User: The target is a MoaF-like domain-containing protein from Emticicia, possibly just one domain of it. The site lies mostly on strands, with some loop residues, and the binder is a nanobody.

Target sequence: MNKILLLIGSIVFLSSCVGKGEEIPLIKTGKLEVGQTYVYDYGDALYEVKCLTDSTLRWECVFGEEKGRQETDRYYQKELEGNSVFVTWAEADGIGVSQVIDFNKNKVQSYLLIDKKIELAEAKITKK

Starting nanobody: QLQLVESGGGLVQAGGSLRLSCTASGRTGAMGWFRQGPGKEREFVASIKYNGENTYYADSVKGRFTISRDNAKNTLYLQMNSLKSEDTAVYYCAKLRGGLRLRPDFTVDYVDVWGKGTRVTVSS

This is the structural model for those sequences.
């Protein structure tokens, strides 16, 4: 029966692929951790962002034009390959925030939907 | 106190080009250009957010004017091409309030600090 040949072939190929020096990609998964405060540095503004639960985060502008502005919003995040995450939330005034965070580069690419237009911004991210 | 100083104004022939500069005395967020023609109210021309990529233009200048900035030099620019007589005005550099979440509706109500202005005259 071809099933035995397929199993032997699969085992041999899997062992050969792993054992023949083909690099298995380093599987790194990054995400925003509950309880951790992150600092987003946009250059002209600093924001503190903390995931309070699996579904809520609080952000606060601690330096810049919006200093003192803060909100707690429902967020979603999706882990990406390469130690990265997609994060998104809606704000009470209808602004939509979507971000790609690369934890290897410590960078946030932010996309803000403001009044039907997409605004781009980039920040450095660090743990507080 | 933040200070904004414009330069580069002058007399130019219709169809010509001119580049305005505005030097800020310190780091600023969103900035813009406004203008006031003879007998008219001050009107929006262009704006740019801190990252230099989010730019906005009045319909009357779109395609002819380009706003840019150099954050290392705290300097804002306005490249004005294909100038028309109706572009004759005093041009004002402005610091805009609102930061990252500044709405793109560009009213003078968002201006925090004005420059002294630089005069542009477009002759036929």
């Amino acid at each position: 029966m071809n099933k035995i040949l397929l199993l032997i072939g699969s085992i041999v190929f899997l062992s050969s692929c792993v054992g023949k020096g083909e690099e298995i990609p380093l599987i790194k998964t990054g995400k925003l951790e509950v309880g951790q405060t992150y600092v987003y540095d946009y250059g002209d503004a600093l924001y503190e962002v903390k995931c309070l639960t699996d579904s809520t985060l609080r952000w606060e502008c601690v330096f810049g034009e919006e200093k003192g502005r803060q909100e707690t919003d429902r967020y979603y995040q999706k882990e990406l390959e390469g130690n990265s995450v997609f994060v998104t939330w809606a704000e009470a005034d209808g602004i939509g925030v979507s971000q790609v965070i690369d934890f290897n580069k410590n960078k946030v690419q932010s996309y803000l939907l403001i009044d039907k237009k997409i605004e781009l911004a980039e920040a450095k991210i660090t743990k507080k | 106190q933040l200070q904004l100083v414009e330069s580069g104004g002058g007399l130019v022939q219709a169809g010509g080009s001119l580049r305005l500069s505005c030097t800020a005395s310190g780091r600023t967020g969103a900035m813009g250009w406004f203008r006031q023609g003879p007998g008219k109210e001050r009107e929006f021309v262009a704006s740019i957010k801190y990252n230099g990529e989010n730019t906005y233009y009045a319909d009357s200048v779109k395609g002819r004017f380009t706003i840019s900035r150099d954050n290392a030099k705290n300097t804002l620019y306005l490249q004005m091409n294909s100038l028309k007589s109706e572009d004759t005005a005093v041009y004002y550099c402005a610091k805009l309030r609102g930061g990252l979440r500044l709405r793109p509706d560009f009213t003078v109500d968002y201006v925090d600090v004005w420059g002294k202005g630089t005069r542009v005259t477009v002759s036929s």

What does the site offer?

Expert: The target presents aromatic and aliphatic side chains, including Y42, Y47, W59 and L120, among acidic ones such as D44, E65, E66, E91 and E119. Numbering is sequential along each chain, not by an antibody scheme. All structures and binding effects here are predicted rather than measured.

User: What happens in the first trial, with N51→S and K95→L in the nanobody?

Expert: The pair comes out ahead of the start in the prediction and becomes the running best. N51 only grazes target A121, whereas S51 hydrogen-bonds to the backbone of target L120. L95 gives up lysine's salt bridge to target E65. The new hydrogen bond may outweigh that loss, but this trial does not separate the replacements.

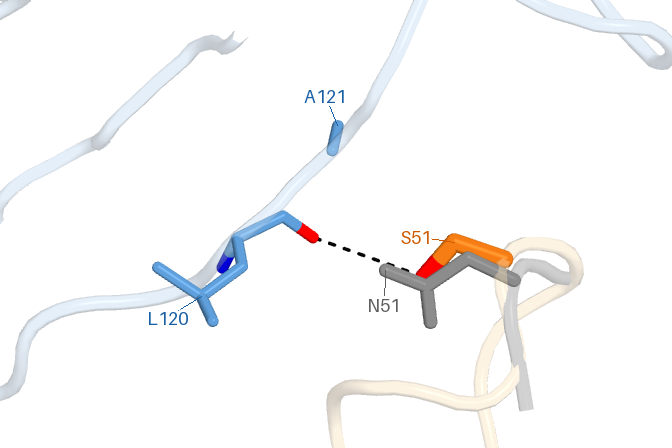
N51→S is shown near target L120 and A121, with the old side chain gray, the new one orange and target residues blue. Dashes in these pictures mark polar contacts in a single prediction; the text counts only contacts that most of the models share.

User: What about R101→V?

Expert: Predicted binding is sharply reduced, so R101 stays. The arginine lies against target W59, R69 and I95 and forms salt bridges with E66 and E91. The valine variant has no reliable modelled placement, plausibly because a short, neutral side chain supplies neither the reach nor the charge.

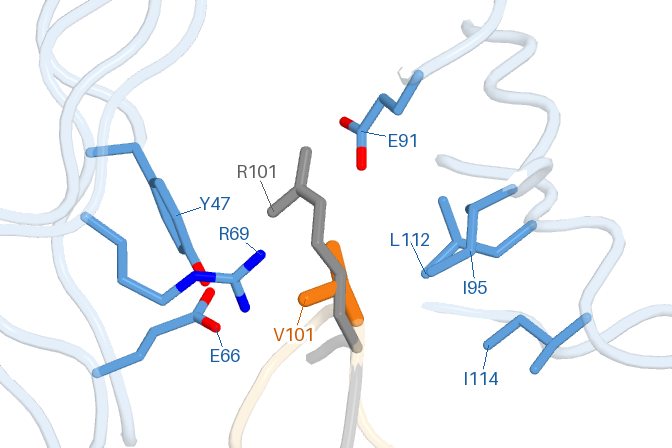
R101→V is shown among target Y47, E66, R69, E91 and I95.

User: How does Y50→N fare?

Expert: It is computed to be strongly unfavorable and is dropped. The tyrosine rests on the target loop at G43 and D44, and with asparagine the complex cannot be modelled with confidence. A broad ring probably covers this loop better than a small amide can.

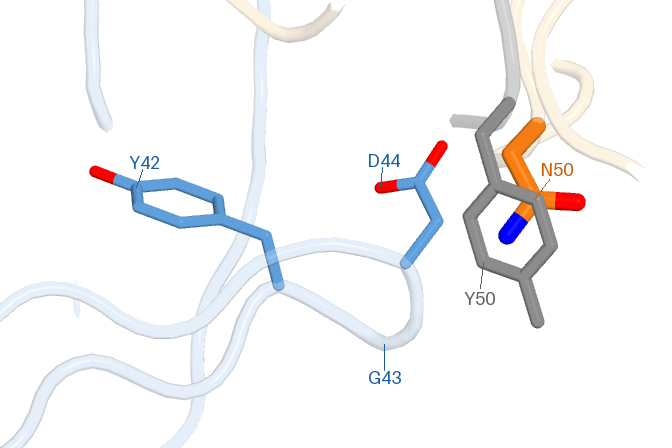
Y50→N is shown beside target Y42, G43 and D44.

User: And E53→Y?

Expert: Predicted binding is improved, and Y53 joins the running best. Glutamate contacts target L120; tyrosine keeps that contact while also packing against target E122 and hydrogen-bonding to it. Trading a negative charge for a hydrogen-bonding ring seems to suit this acidic neighborhood, even though binder R103 loses its salt bridge to target D115.

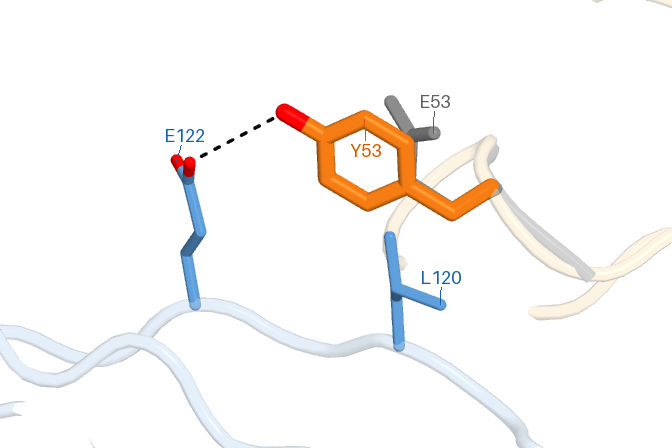
E53→Y is shown with target L120 and E122.

User: What do Y50→S and Y56→H do together?

Expert: They come out far behind in the prediction, and neither is kept. S50 hydrogen-bonds to target D44 but loses the ring's packing over G43 and D44. H56 preserves tyrosine's hydrogen bond to target E119. That suggests position 50 as the main cost, although the trial does not isolate it.

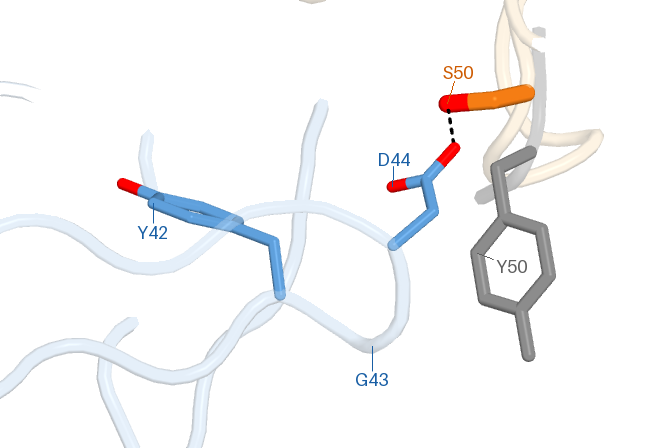
Y50→S is shown next to target Y42, G43 and D44.

User: What if the replacement is Y50→W?

Expert: Predicted binding is reduced, so tyrosine remains. Tryptophan sits on the same target residues, G43 and D44, which may be why it costs less than asparagine does. The contacts do not explain why it trails tyrosine.

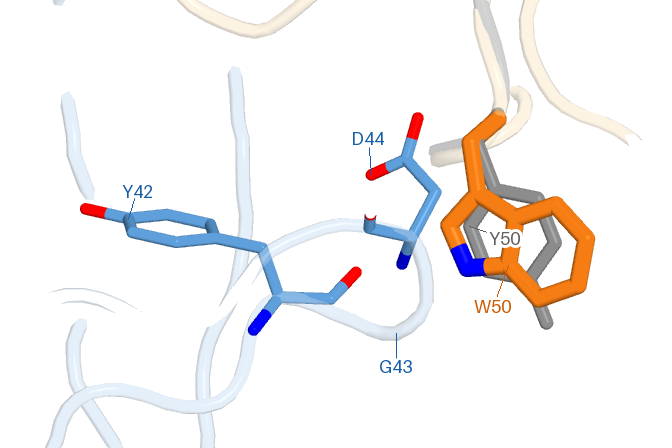
Y50→W is shown at target Y42, G43 and D44.

User: How does the trial with N54→F and L100→H turn out?

Expert: The pair is computed to be highly unfavorable and is set aside. In the running best, N54 touches target E119 and hydrogen-bonds to the L120 backbone, while L100 nestles against target Y42, Y47 and L112. The variant's placement is uncertain. Phenylalanine cannot make the amide's hydrogen bond, and histidine brings polarity to a hydrophobic patch, so either could be responsible.

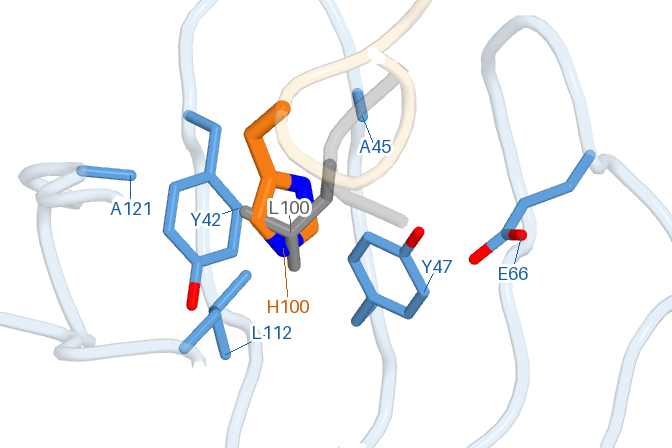
L100→H is shown among target Y42, Y47, E66 and L112.

User: What about G98→E with L102→F?

Expert: Predicted binding is greatly reduced, leaving the running best as it is. G98 just brushes target E65, and L102 leans on target E66. No dependable structure emerges for the variant. Glutamate could repel those acids, or phenylalanine could crowd the interface.

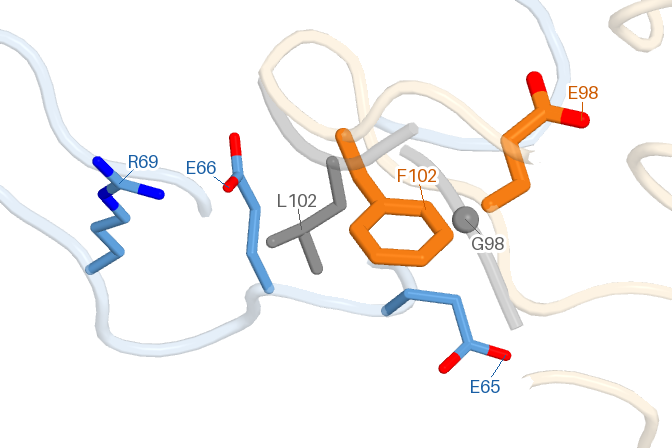
G98→E and L102→F are shown with target E65, E66 and R69.

User: And R27→K with R101→Y?

Expert: This variant falls far behind in the prediction and is not carried forward. R27 contacts target F63, while R101 has a salt bridge to target E91 and a backbone hydrogen bond with E66. The new side chains cannot be placed reliably. Losing the charge at 101 would fit the valine result, though K27 may also contribute.

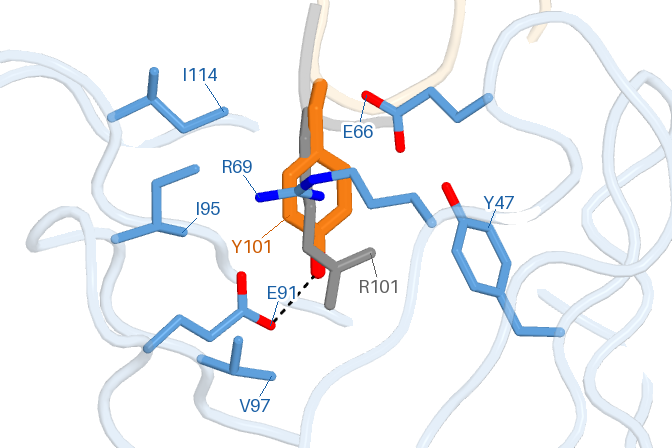
R101→Y is shown among target Y47, E66, R69, E91 and I95.

User: What comes of K49→N and Y53→M?

Expert: The combination is computed to be unfavorable, so K49 and Y53 stay. N49 exchanges a salt bridge with target E119 for hydrogen bonds to E119 and the L120 backbone. M53 lies along target L120, A121 and E122 but lacks tyrosine's hydrogen bond to E122. The added contacts apparently do not make up for those lost.

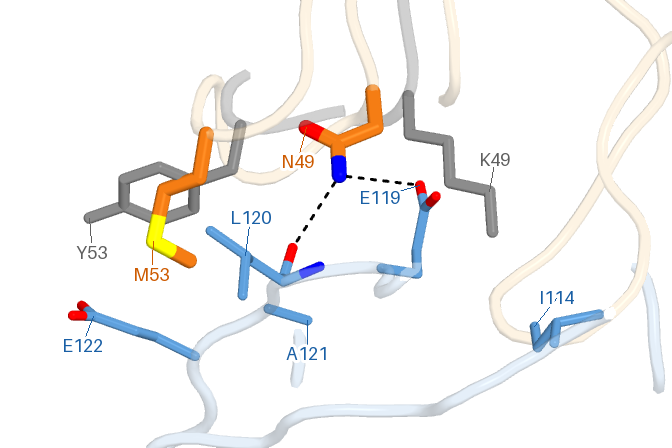
Y53→M and K49→N are shown along target E119, L120, A121 and E122.

User: How do N54→W and L100→F compare with the running best?

Expert: They come out a long way behind in the prediction and are discarded. The variant has no trustworthy modelled arrangement. Bulky rings might disrupt N54's hydrogen bond to the target L120 backbone, L100's fit against target Y42, Y47 and L112, or both.

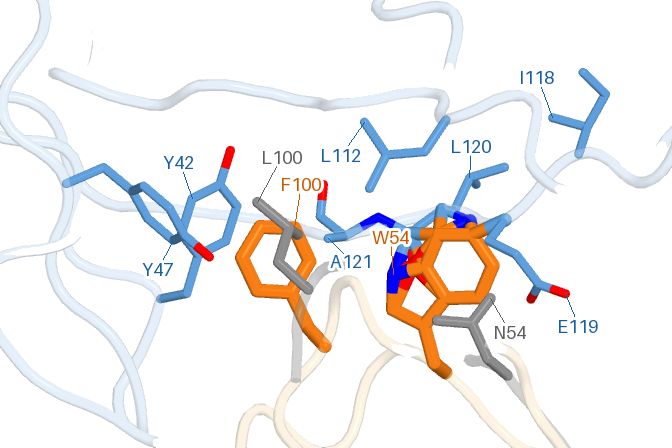
L100→F and N54→W are shown with target Y42, Y47, L112, E119 and L120.

User: And L100→F alone?

Expert: Predicted binding is again severely reduced, so leucine is retained. This replacement is enough by itself to leave the placement uncertain. Since phenylalanine is also hydrophobic, the patch at target Y42, Y47 and L112 probably selects for leucine's size and branched shape, which would fit the histidine trial too.

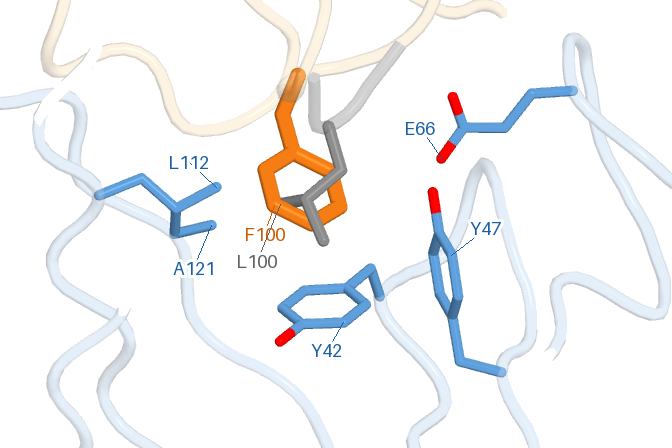
L100→F is shown beside target Y42, Y47 and L112.

User: What happens with S51→N and L102→G?

Expert: Together they are computed to be very unfavorable, and both are dropped. N51 keeps the hydrogen bond to the target L120 backbone, so that bond is not unique to serine, but loses packing against A121. G102 gives up leucine's contact with target E66, and binder Y53 disengages from target E122. Lost packing and a more flexible loop are both plausible causes.

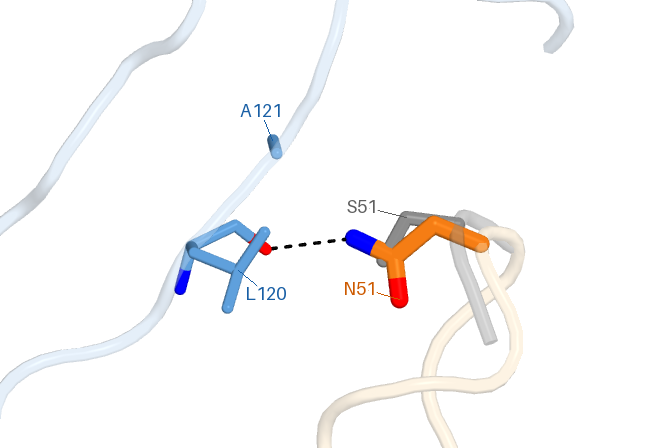
S51→N is shown near target L120 and A121.

User: What about L95→K with Y110→R?

Expert: The pair is computed to be favorable and becomes the running best. L95 has no stable target contact, whereas lysine restores the starting salt bridge to target E65. Neither tyrosine nor arginine at 110 holds a lasting contact. The bridge may help, as may extra positive charge near an acidic target, but neither replacement is tested alone.

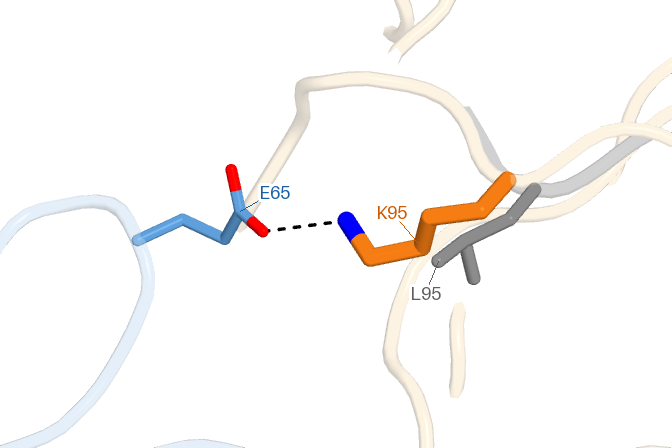
L95→K is shown with target E65.

User: How does Y50→K do?

Expert: It lands far behind in the prediction, and Y50 stays. Lysine still touches target D44, but forms no salt bridge with it and loses G43. As with the other replacements here, aromatic coverage of the loop appears to matter more than polarity or charge.

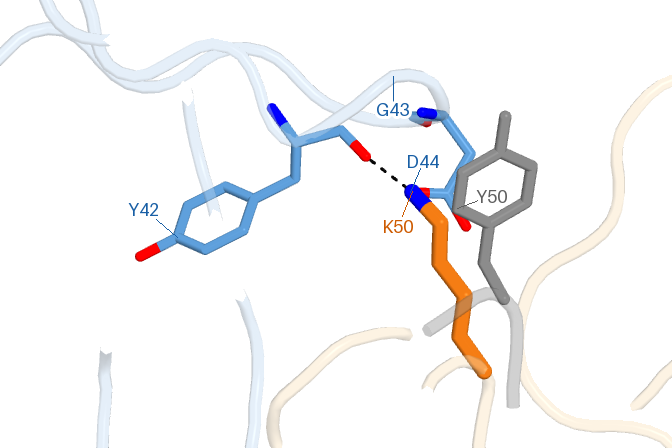
Y50→K is shown beside target Y42, G43 and D44.

User: And G98→H?

Expert: Predicted binding is much reduced, so glycine is kept. Both residues make only glancing contact with target E65, which leaves the result unexplained. The binder loop may need a backbone shape that glycine allows, an idea also compatible with the glutamate trial.

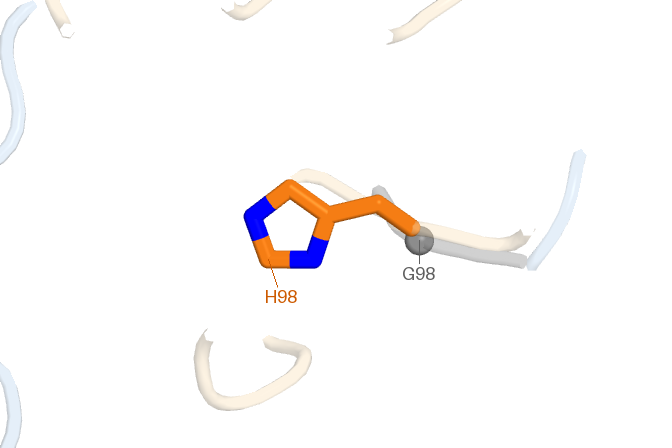
G98→H is shown with no target residue close enough to draw.

User: What does D112→S do?

Expert: Predicted binding is essentially unchanged, and the running best keeps D112. The aspartate sits near the like charge of target E65, while serine makes no persistent contact. Any repulsion there seems to cost little.

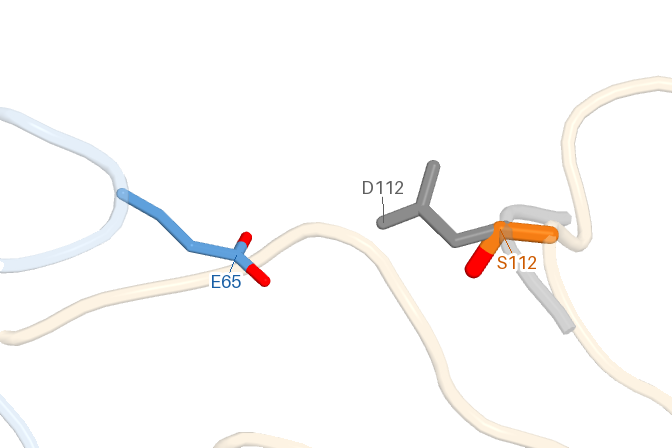
D112→S is shown with target E65.

User: Which design is best overall?

Expert: The best carries N51→S, E53→Y and Y110→R, with K95 as in the start. It comes out far ahead of the starting nanobody in the prediction, and its interface is modelled with confidence.

Final sequence: QLQLVESGGGLVQAGGSLRLSCTASGRTGAMGWFRQGPGKEREFVASIKYSGYNTYYADSVKGRFTISRDNAKNTLYLQMNSLKSEDTAVYYCAKLRGGLRLRPDFTVDRVDVWGKGTRVTVSS

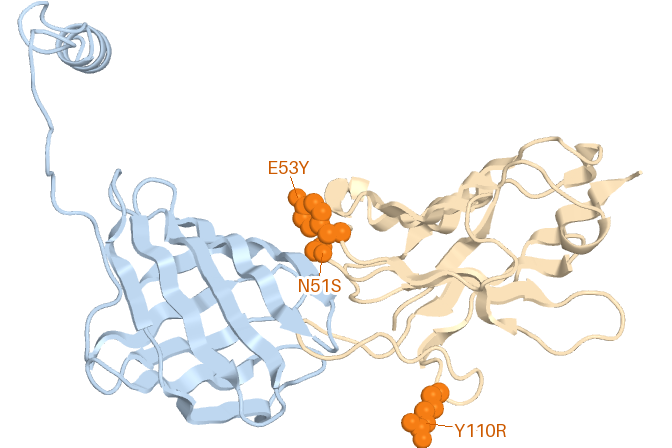
The whole final complex is shown with the target pale blue, the binder pale orange and side chains that differ from the start as orange spheres.

User: What does this target want from a binder?

Expert: The predictions favor an interface built on binder Y50, L100 and R101. That means a tyrosine ring over target G43 and D44, a branched aliphatic side chain against target Y42, Y47 and L112, and a long positive one reaching target E91.

Along the target strand from E119 to E122, they favor side chains that make polar contacts: binder K49, S51, Y53, N54 and Y56. Only Y53 is supported by a single replacement. Binder K95 opposite target E65, L102 against target E66, and R110 also belong to the best design, with evidence only from paired replacements.

The predictions argue against small or charged residues at binder position 50, rings at 100, neutral substitutes at 101 and larger side chains in place of G98. Although the site is acidic, positive charge is not favored when it displaces a well-placed aromatic ring.